# Side-chain choices in a minibinder for the phosphocarrier protein HPr

The target was bacterial phosphocarrier protein HPr: MKHEQTFTIINRLGLHARAAAKFVTTASQFNADIHVSRDSRQVNGKSIMGVMMLAAAKGTEIEVTAEGDDAESALQAIGELIANFFGEGQ

The starting design was a 79-residue minibinder: SEEEQKEREIKEAEQFLEYIKKIKKRIKATKGDKEKLAHLKEDFKIVVEILRKELKKHYKRFGDKRALKLLEELDEVVN

Co-folded model of the target and the binder:
Amino acid sequence: MKHEQTFTIINRLGLHARAAAKFVTTASQFNADIHVSRDSRQVNGKSIMGVMMLAAAKGTEIEVTAEGDDAESALQAIGELIANFFGEGQ
Amino acid sequence: SEEEQKEREIKEAEQFLEYIKKIKKRIKATKGDKEKLAHLKEDFKIVVEILRKELKKHYKRFGDKRALKLLEELDEVVN
């Protein structure tokens, strides 16, 4: 089952090194195939180098596509991580 | 396939090395903004270790000598 959701990056530093690592760690907990898009660039959501190279700053929208039995749970976890500022407090 | 994954990983690592070089240029260009400089230096440390780890893992899995060349290039960027 394919699920897709758009998220806005809201933490001050954006999808920088530590945030990207947390994204990948969260995404890797799920069996679903996860891809992340910014504008015309799509990367594997489980690739730390790929996610970092998106360079999504605060205010940037990213589209996350998850496909698999746990796709909905994956998107929920990713959404919660983003909403919690990747654990950065701001 | 395994061959497609090998090629994808090495190309991604090459692109990531260029990304690291851009961070180093930003560090050199950052004057007087101590907070921005601290973030860039911290990011630089993190991304260097990630690329080093991924290249070593790639070499261990595939025996791809291009990973060794990129590790040498990374060491040059760090120095």

The site on HPr combined a hydrophobic helical patch (Ile48, Met49, Met52 and Met53) with a more polar region running from Arg12 to Arg18. From binder helix 1, Gln15, Phe16 and Tyr19 lay against the methionines, while Glu12 hydrogen-bonded to target Ser47. From binder helix 2, Ile50 and Glu54 met the same patch. Binder Glu35 and Glu42 formed salt bridges with target Arg12 and Arg18, respectively, and binder Asp43 hydrogen-bonded to target His16.

All structures and outcomes described here were computed, and none was measured in the laboratory. Each mutant was made from the running best and compared with it.

## The methionine patch

Mutating binder tyrosine 19 to phenylalanine gave a better predicted binder. Tyr19 had touched target Met53, whereas Phe19 reached Met52 as well. Removing the hydroxyl probably suited the ring to these nonpolar neighbours. Although binder Asp43 lost its hydrogen bond to target His16, and binder Ile50 its contact with Met52, the mutant became the running best.

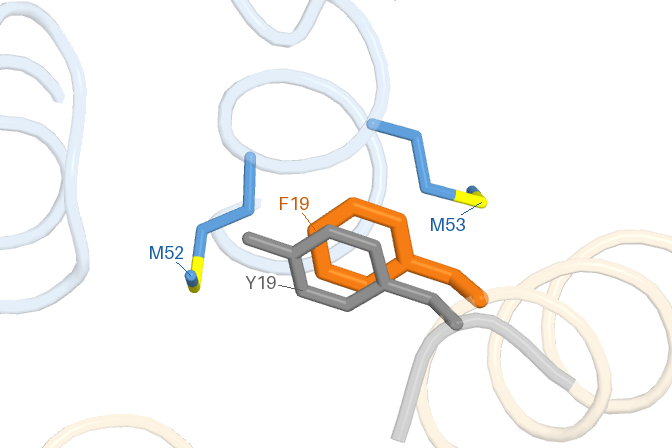
Binder tyrosine 19 to phenylalanine, with the old side chain in gray, the new one in orange and target Met52 and Met53 in blue. Throughout, dashed lines are the polar contacts of just the one model drawn; a bond that most other predictions lack is treated as absent in the text.

Changing binder phenylalanine 19 to asparagine amounted to a large downgrade in predicted binding. The ring had rested on target Met52 and Met53, but the mutant could not be placed reliably on HPr. A short, polar amide was presumably a poor substitute for a broad hydrophobic surface. Phe19 stayed.

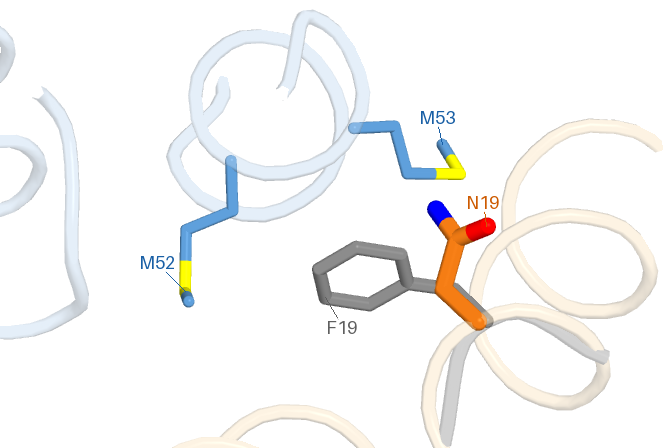
Binder phenylalanine 19 to asparagine, laid onto the earlier design's pose beside target Met52 and Met53.

With glutamate 54 mutated to tyrosine, the binder was predicted to hold HPr about as tightly as the running best. Both side chains lay against target Met49, so the aromatic ring found no new partner. Glu54 was retained.

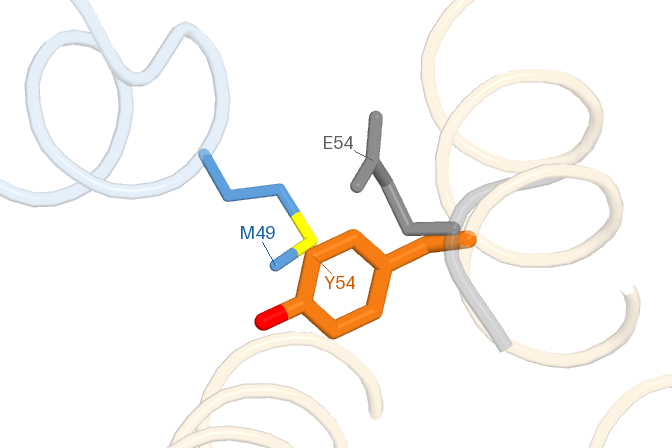
Binder glutamate 54 to tyrosine, beside target Met49.

## The region around target His16 and Arg18

Relative to the running best, mutating binder aspartate 43 to glutamate was predicted to give far better binding. Asp43 had only grazed target His16 and Ala17. Glu43 settled against both and hydrogen-bonded to the Ala17 backbone. Since the charge was unchanged, the gain probably came from reach, with an extra methylene bringing the carboxylate to the backbone amide. Glu43 was carried forward.

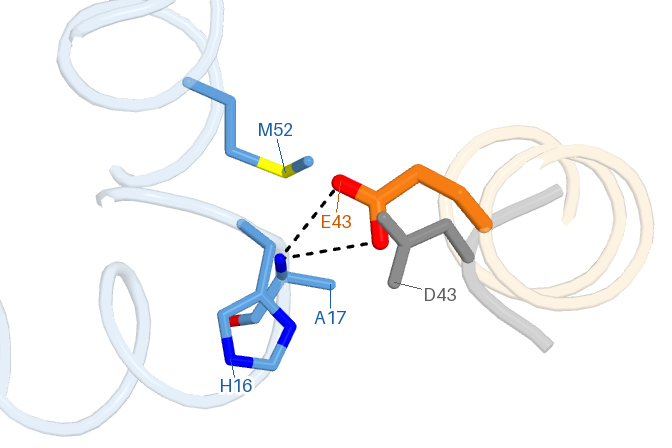
Binder aspartate 43 to glutamate, with target His16, Ala17 and Met52.

For binder glutamate 42 to aspartate, the computed change in binding was negligible. The salt bridge to target Arg18 survived, and binder Ile46 gained a contact with that residue. A flexible arginine can follow a shorter partner more readily than a backbone can, which may explain why length mattered less here than at position 43. Glu42 was kept.

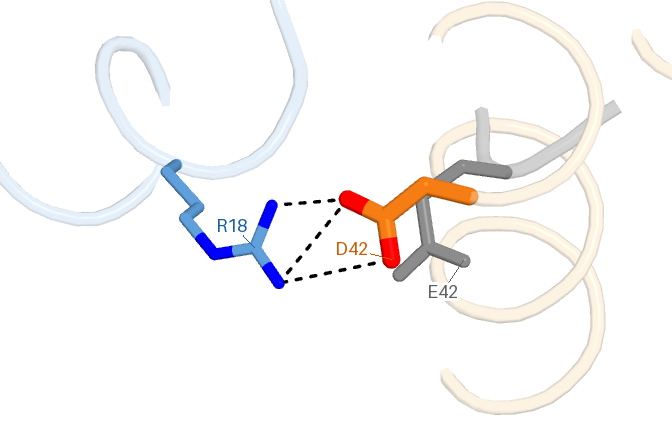
Binder glutamate 42 to aspartate, beside target Arg18.

## Opposite target Met49 and Met52

The binder's phenylalanine 16 to tyrosine mutant fell far short of the running best in predicted binding. Phe16 had nestled among target Met49, Met52 and Met53, whereas the mutant had no dependable bound arrangement. The added hydroxyl may have lacked room or a hydrogen-bonding partner among the methionines.

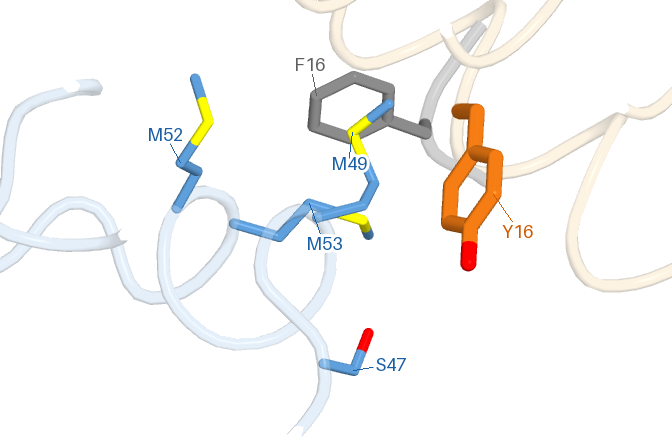
Binder phenylalanine 16 to tyrosine, with target Ser47, Met49, Met52 and Met53.

Mutating binder phenylalanine 16 to isoleucine gave a far worse predicted binder. Its placement on HPr was too uncertain to assign new contacts. Isoleucine is nonpolar but shorter and branched near the backbone, which suggested that spanning the methionines required the right shape as well as hydrophobicity. Phe16 remained.

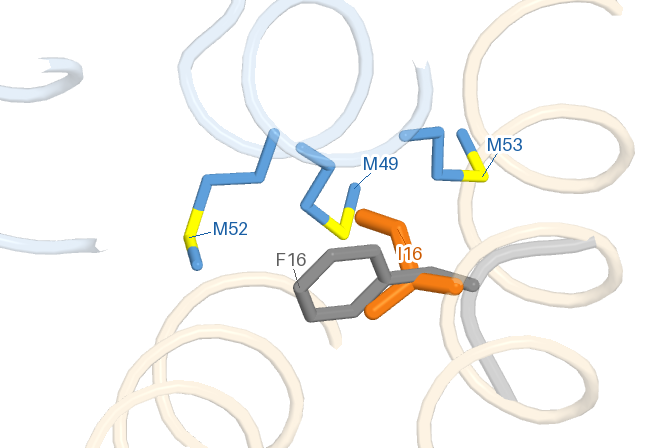
Binder phenylalanine 16 to isoleucine, laid onto the earlier design's pose beside target Met49, Met52 and Met53.

Changing binder leucine 51 to glutamine was a large downgrade in modelled binding. Both residues only brushed target Met49, and binder Glu54 gained a contact with target Ile48, so the contacts did not explain the loss. Leucine may have supported the packing of the binder's own helices, and it was retained.

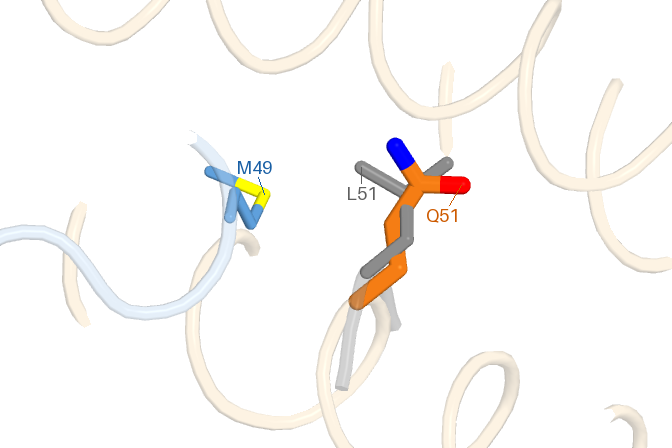
Binder leucine 51 to glutamine, near target Met49.

With valine 47 mutated to alanine, the binder was predicted to hold HPr more tightly. Val47 had pressed against target Met52, while Ala47 scarcely reached it. The smaller residue may have let neighbouring side chains settle more comfortably, and alanine also favors a helix more than valine does. This mutant became the running best.

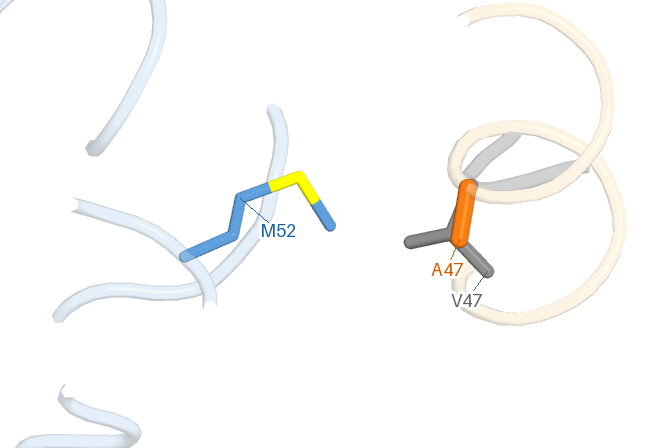
Binder valine 47 to alanine, beside target Met52.

## The flanks and middle of the interface

Relative to the running best, mutating binder isoleucine 46 to threonine was expected to leave binding about the same. Either residue lay against target Ala17, suggesting that a smaller branched side chain sufficed for this contact. Ile46 stayed.

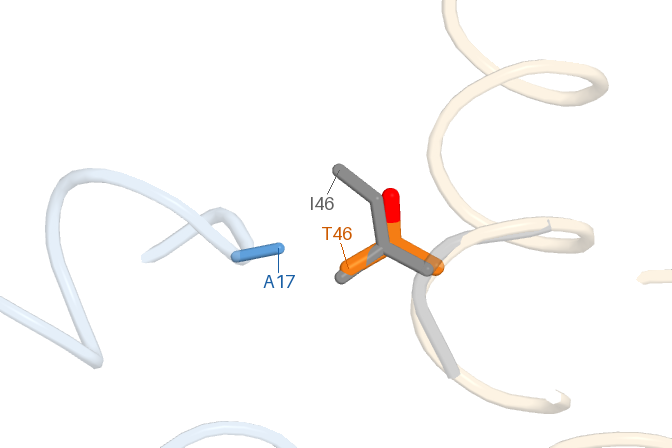
Binder isoleucine 46 to threonine, beside target Ala17.

For binder glutamine 15 to serine, there was essentially no predicted change in binding. Serine preserved the contact with target Met53, so the longer amide side chain appeared to contribute little of its own. The mutation was not adopted.

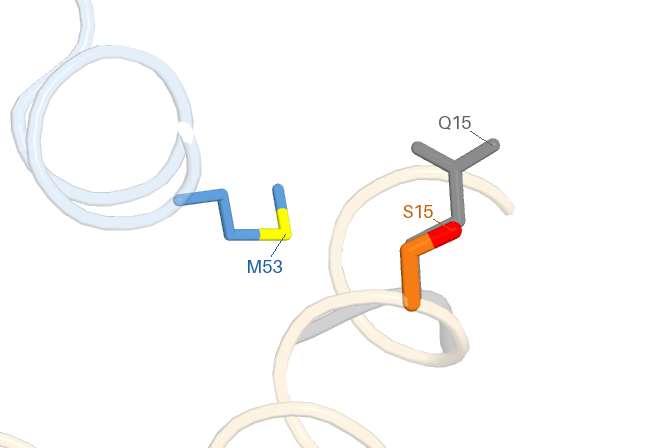
Binder glutamine 15 to serine, beside target Met53.

The binder's alanine 47 to tryptophan mutant greatly underperformed the running best in computed binding. Where alanine had hardly met target Met52, tryptophan lay against Met52 and Met53, and binder Ala13, Ile50 and Glu54 gained contacts too. However, binder Glu12 and Phe19 parted from target Met49 and Met52, respectively, and the salt bridge from binder Glu35 to target Arg12 disappeared. The bulky ring probably forced the interface into a poorer fit. Ala47 was kept.

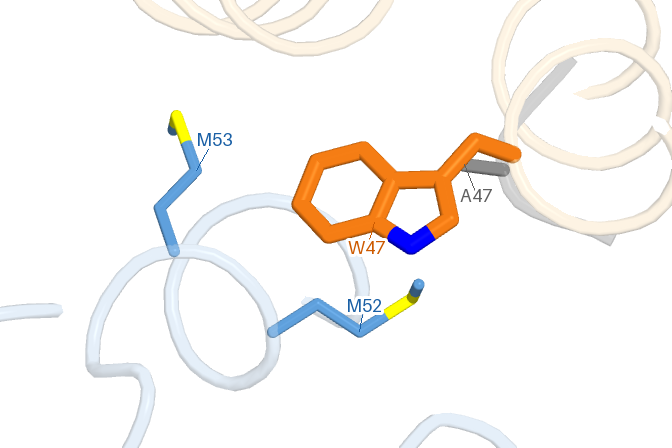
Binder alanine 47 to tryptophan, with target Met52 and Met53.

Mutating binder glutamate 35 to aspartate made no appreciable difference to predicted binding. The shorter side chain lost the salt bridge to target Arg12 and found no lasting contact in its place. That ion pair was apparently worth little, as is common where water competes for the charges. Glu35 remained.

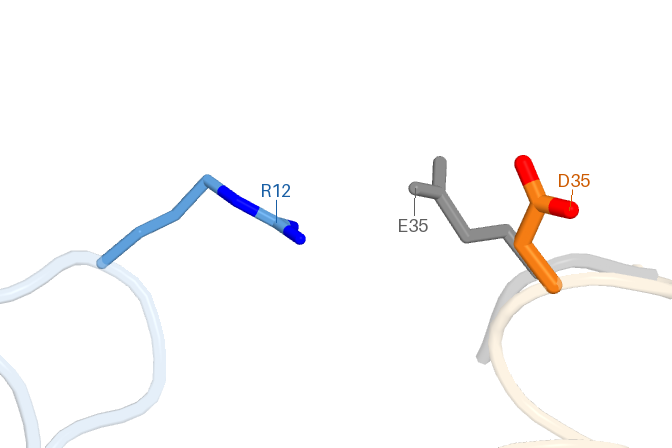
Binder glutamate 35 to aspartate, near target Arg12.

## Along the target's methionine-bearing helix

Changing binder glutamine 15 to leucine was neutral for predicted binding. Leucine touched target Met53 just as glutamine had. Together with the serine mutant, this suggested that the position was fairly indifferent to both size and polarity. Gln15 was retained.

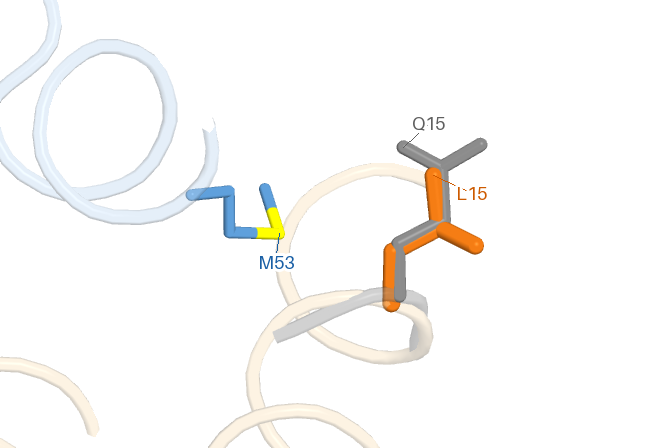
Binder glutamine 15 to leucine, beside target Met53.

With alanine 47 mutated to leucine, the binder was predicted to hold HPr more loosely. Leucine made fuller contact with target Met52, but binder Phe19 and Glu43 both lost theirs. New contacts from binder Glu12, Ala13 and Phe19 to target Gly50, Met49 and Ala55, respectively, did not compensate. Bulk at position 47 seemed to displace more useful interactions, consistent with the valine and tryptophan results. Ala47 stayed.

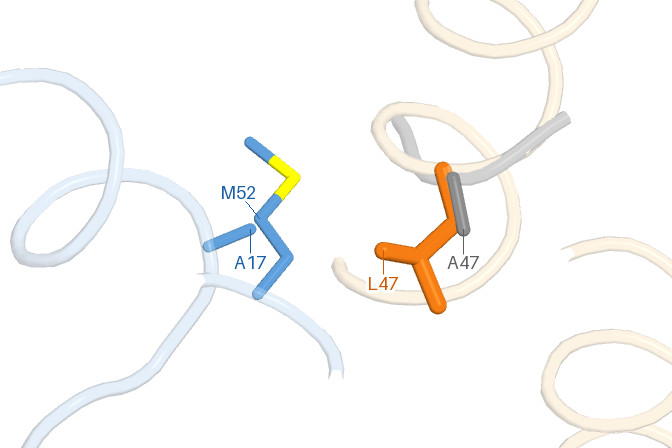
Binder alanine 47 to leucine, with target Ala17 and Met52.

Relative to the running best, mutating binder phenylalanine 19 to glutamine was expected to give far worse binding. Glutamine still touched target Met53, as binder Glu12 now did, but no longer reached target Met52. Like asparagine, it probably offered too little nonpolar surface to replace the ring. Phe19 was kept.

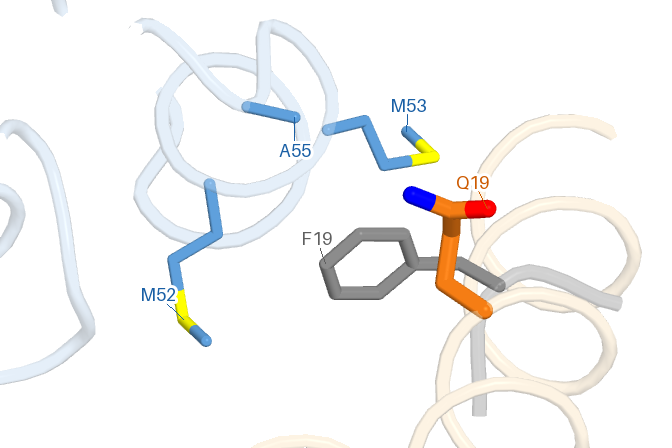
Binder phenylalanine 19 to glutamine, with target Met52, Met53 and Ala55.

For binder alanine 13 to glycine, the modelled change in binding was negligible. Each residue made only glancing contact with target Met49, so removing the methyl group apparently cost the interface little. Ala13 remained.

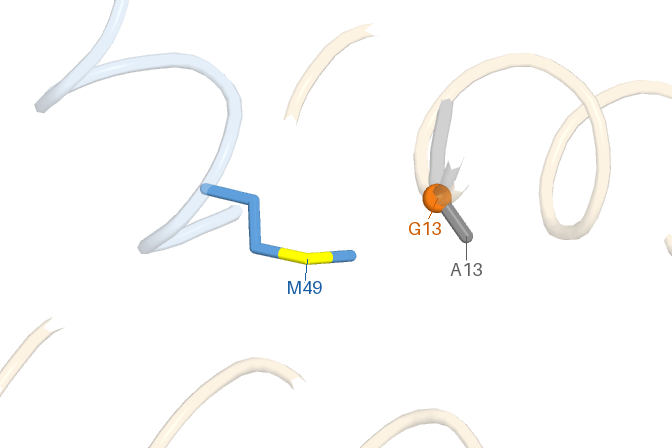
Binder alanine 13 to glycine, near target Met49.

## The interface as a whole

The best design overall combined tyrosine 19 to phenylalanine, aspartate 43 to glutamate and valine 47 to alanine. It was predicted to bind far better than the starting design, and its interface was modelled with confidence.

Its sequence was: SEEEQKEREIKEAEQFLEFIKKIKKRIKATKGDKEKLAHLKEEFKIAVEILRKELKKHYKRFGDKRALKLLEELDEVVN

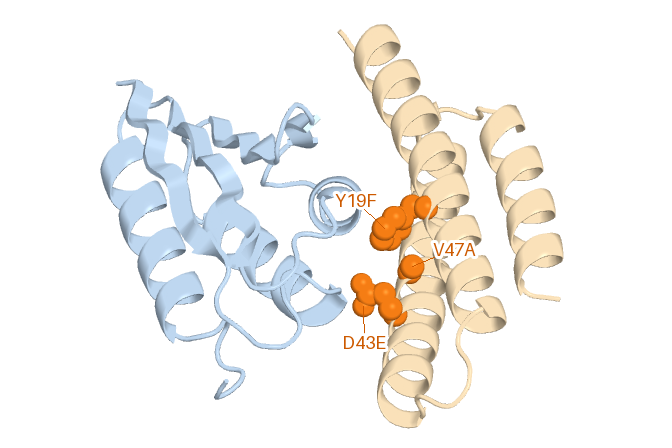
The whole final complex, with HPr in pale blue, the binder in pale orange and the side chains that differ from the start as orange spheres.

For a binder to this site on HPr, the predictions favored phenylalanine at positions 16 and 19 to cover the target's methionines, and glutamate at 43 to reach the backbone of target Ala17. They also favored a small alanine at binder position 47, opposite target Met52, and leucine over glutamine at 51. Binder positions 13, 15, 35, 42, 46 and 54 tolerated the substitutions tried. The choices to avoid were hydroxyl or amide groups at position 19, tyrosine or isoleucine at 16, a shorter acid at 43, and bulk at 47, even where that bulk added contacts.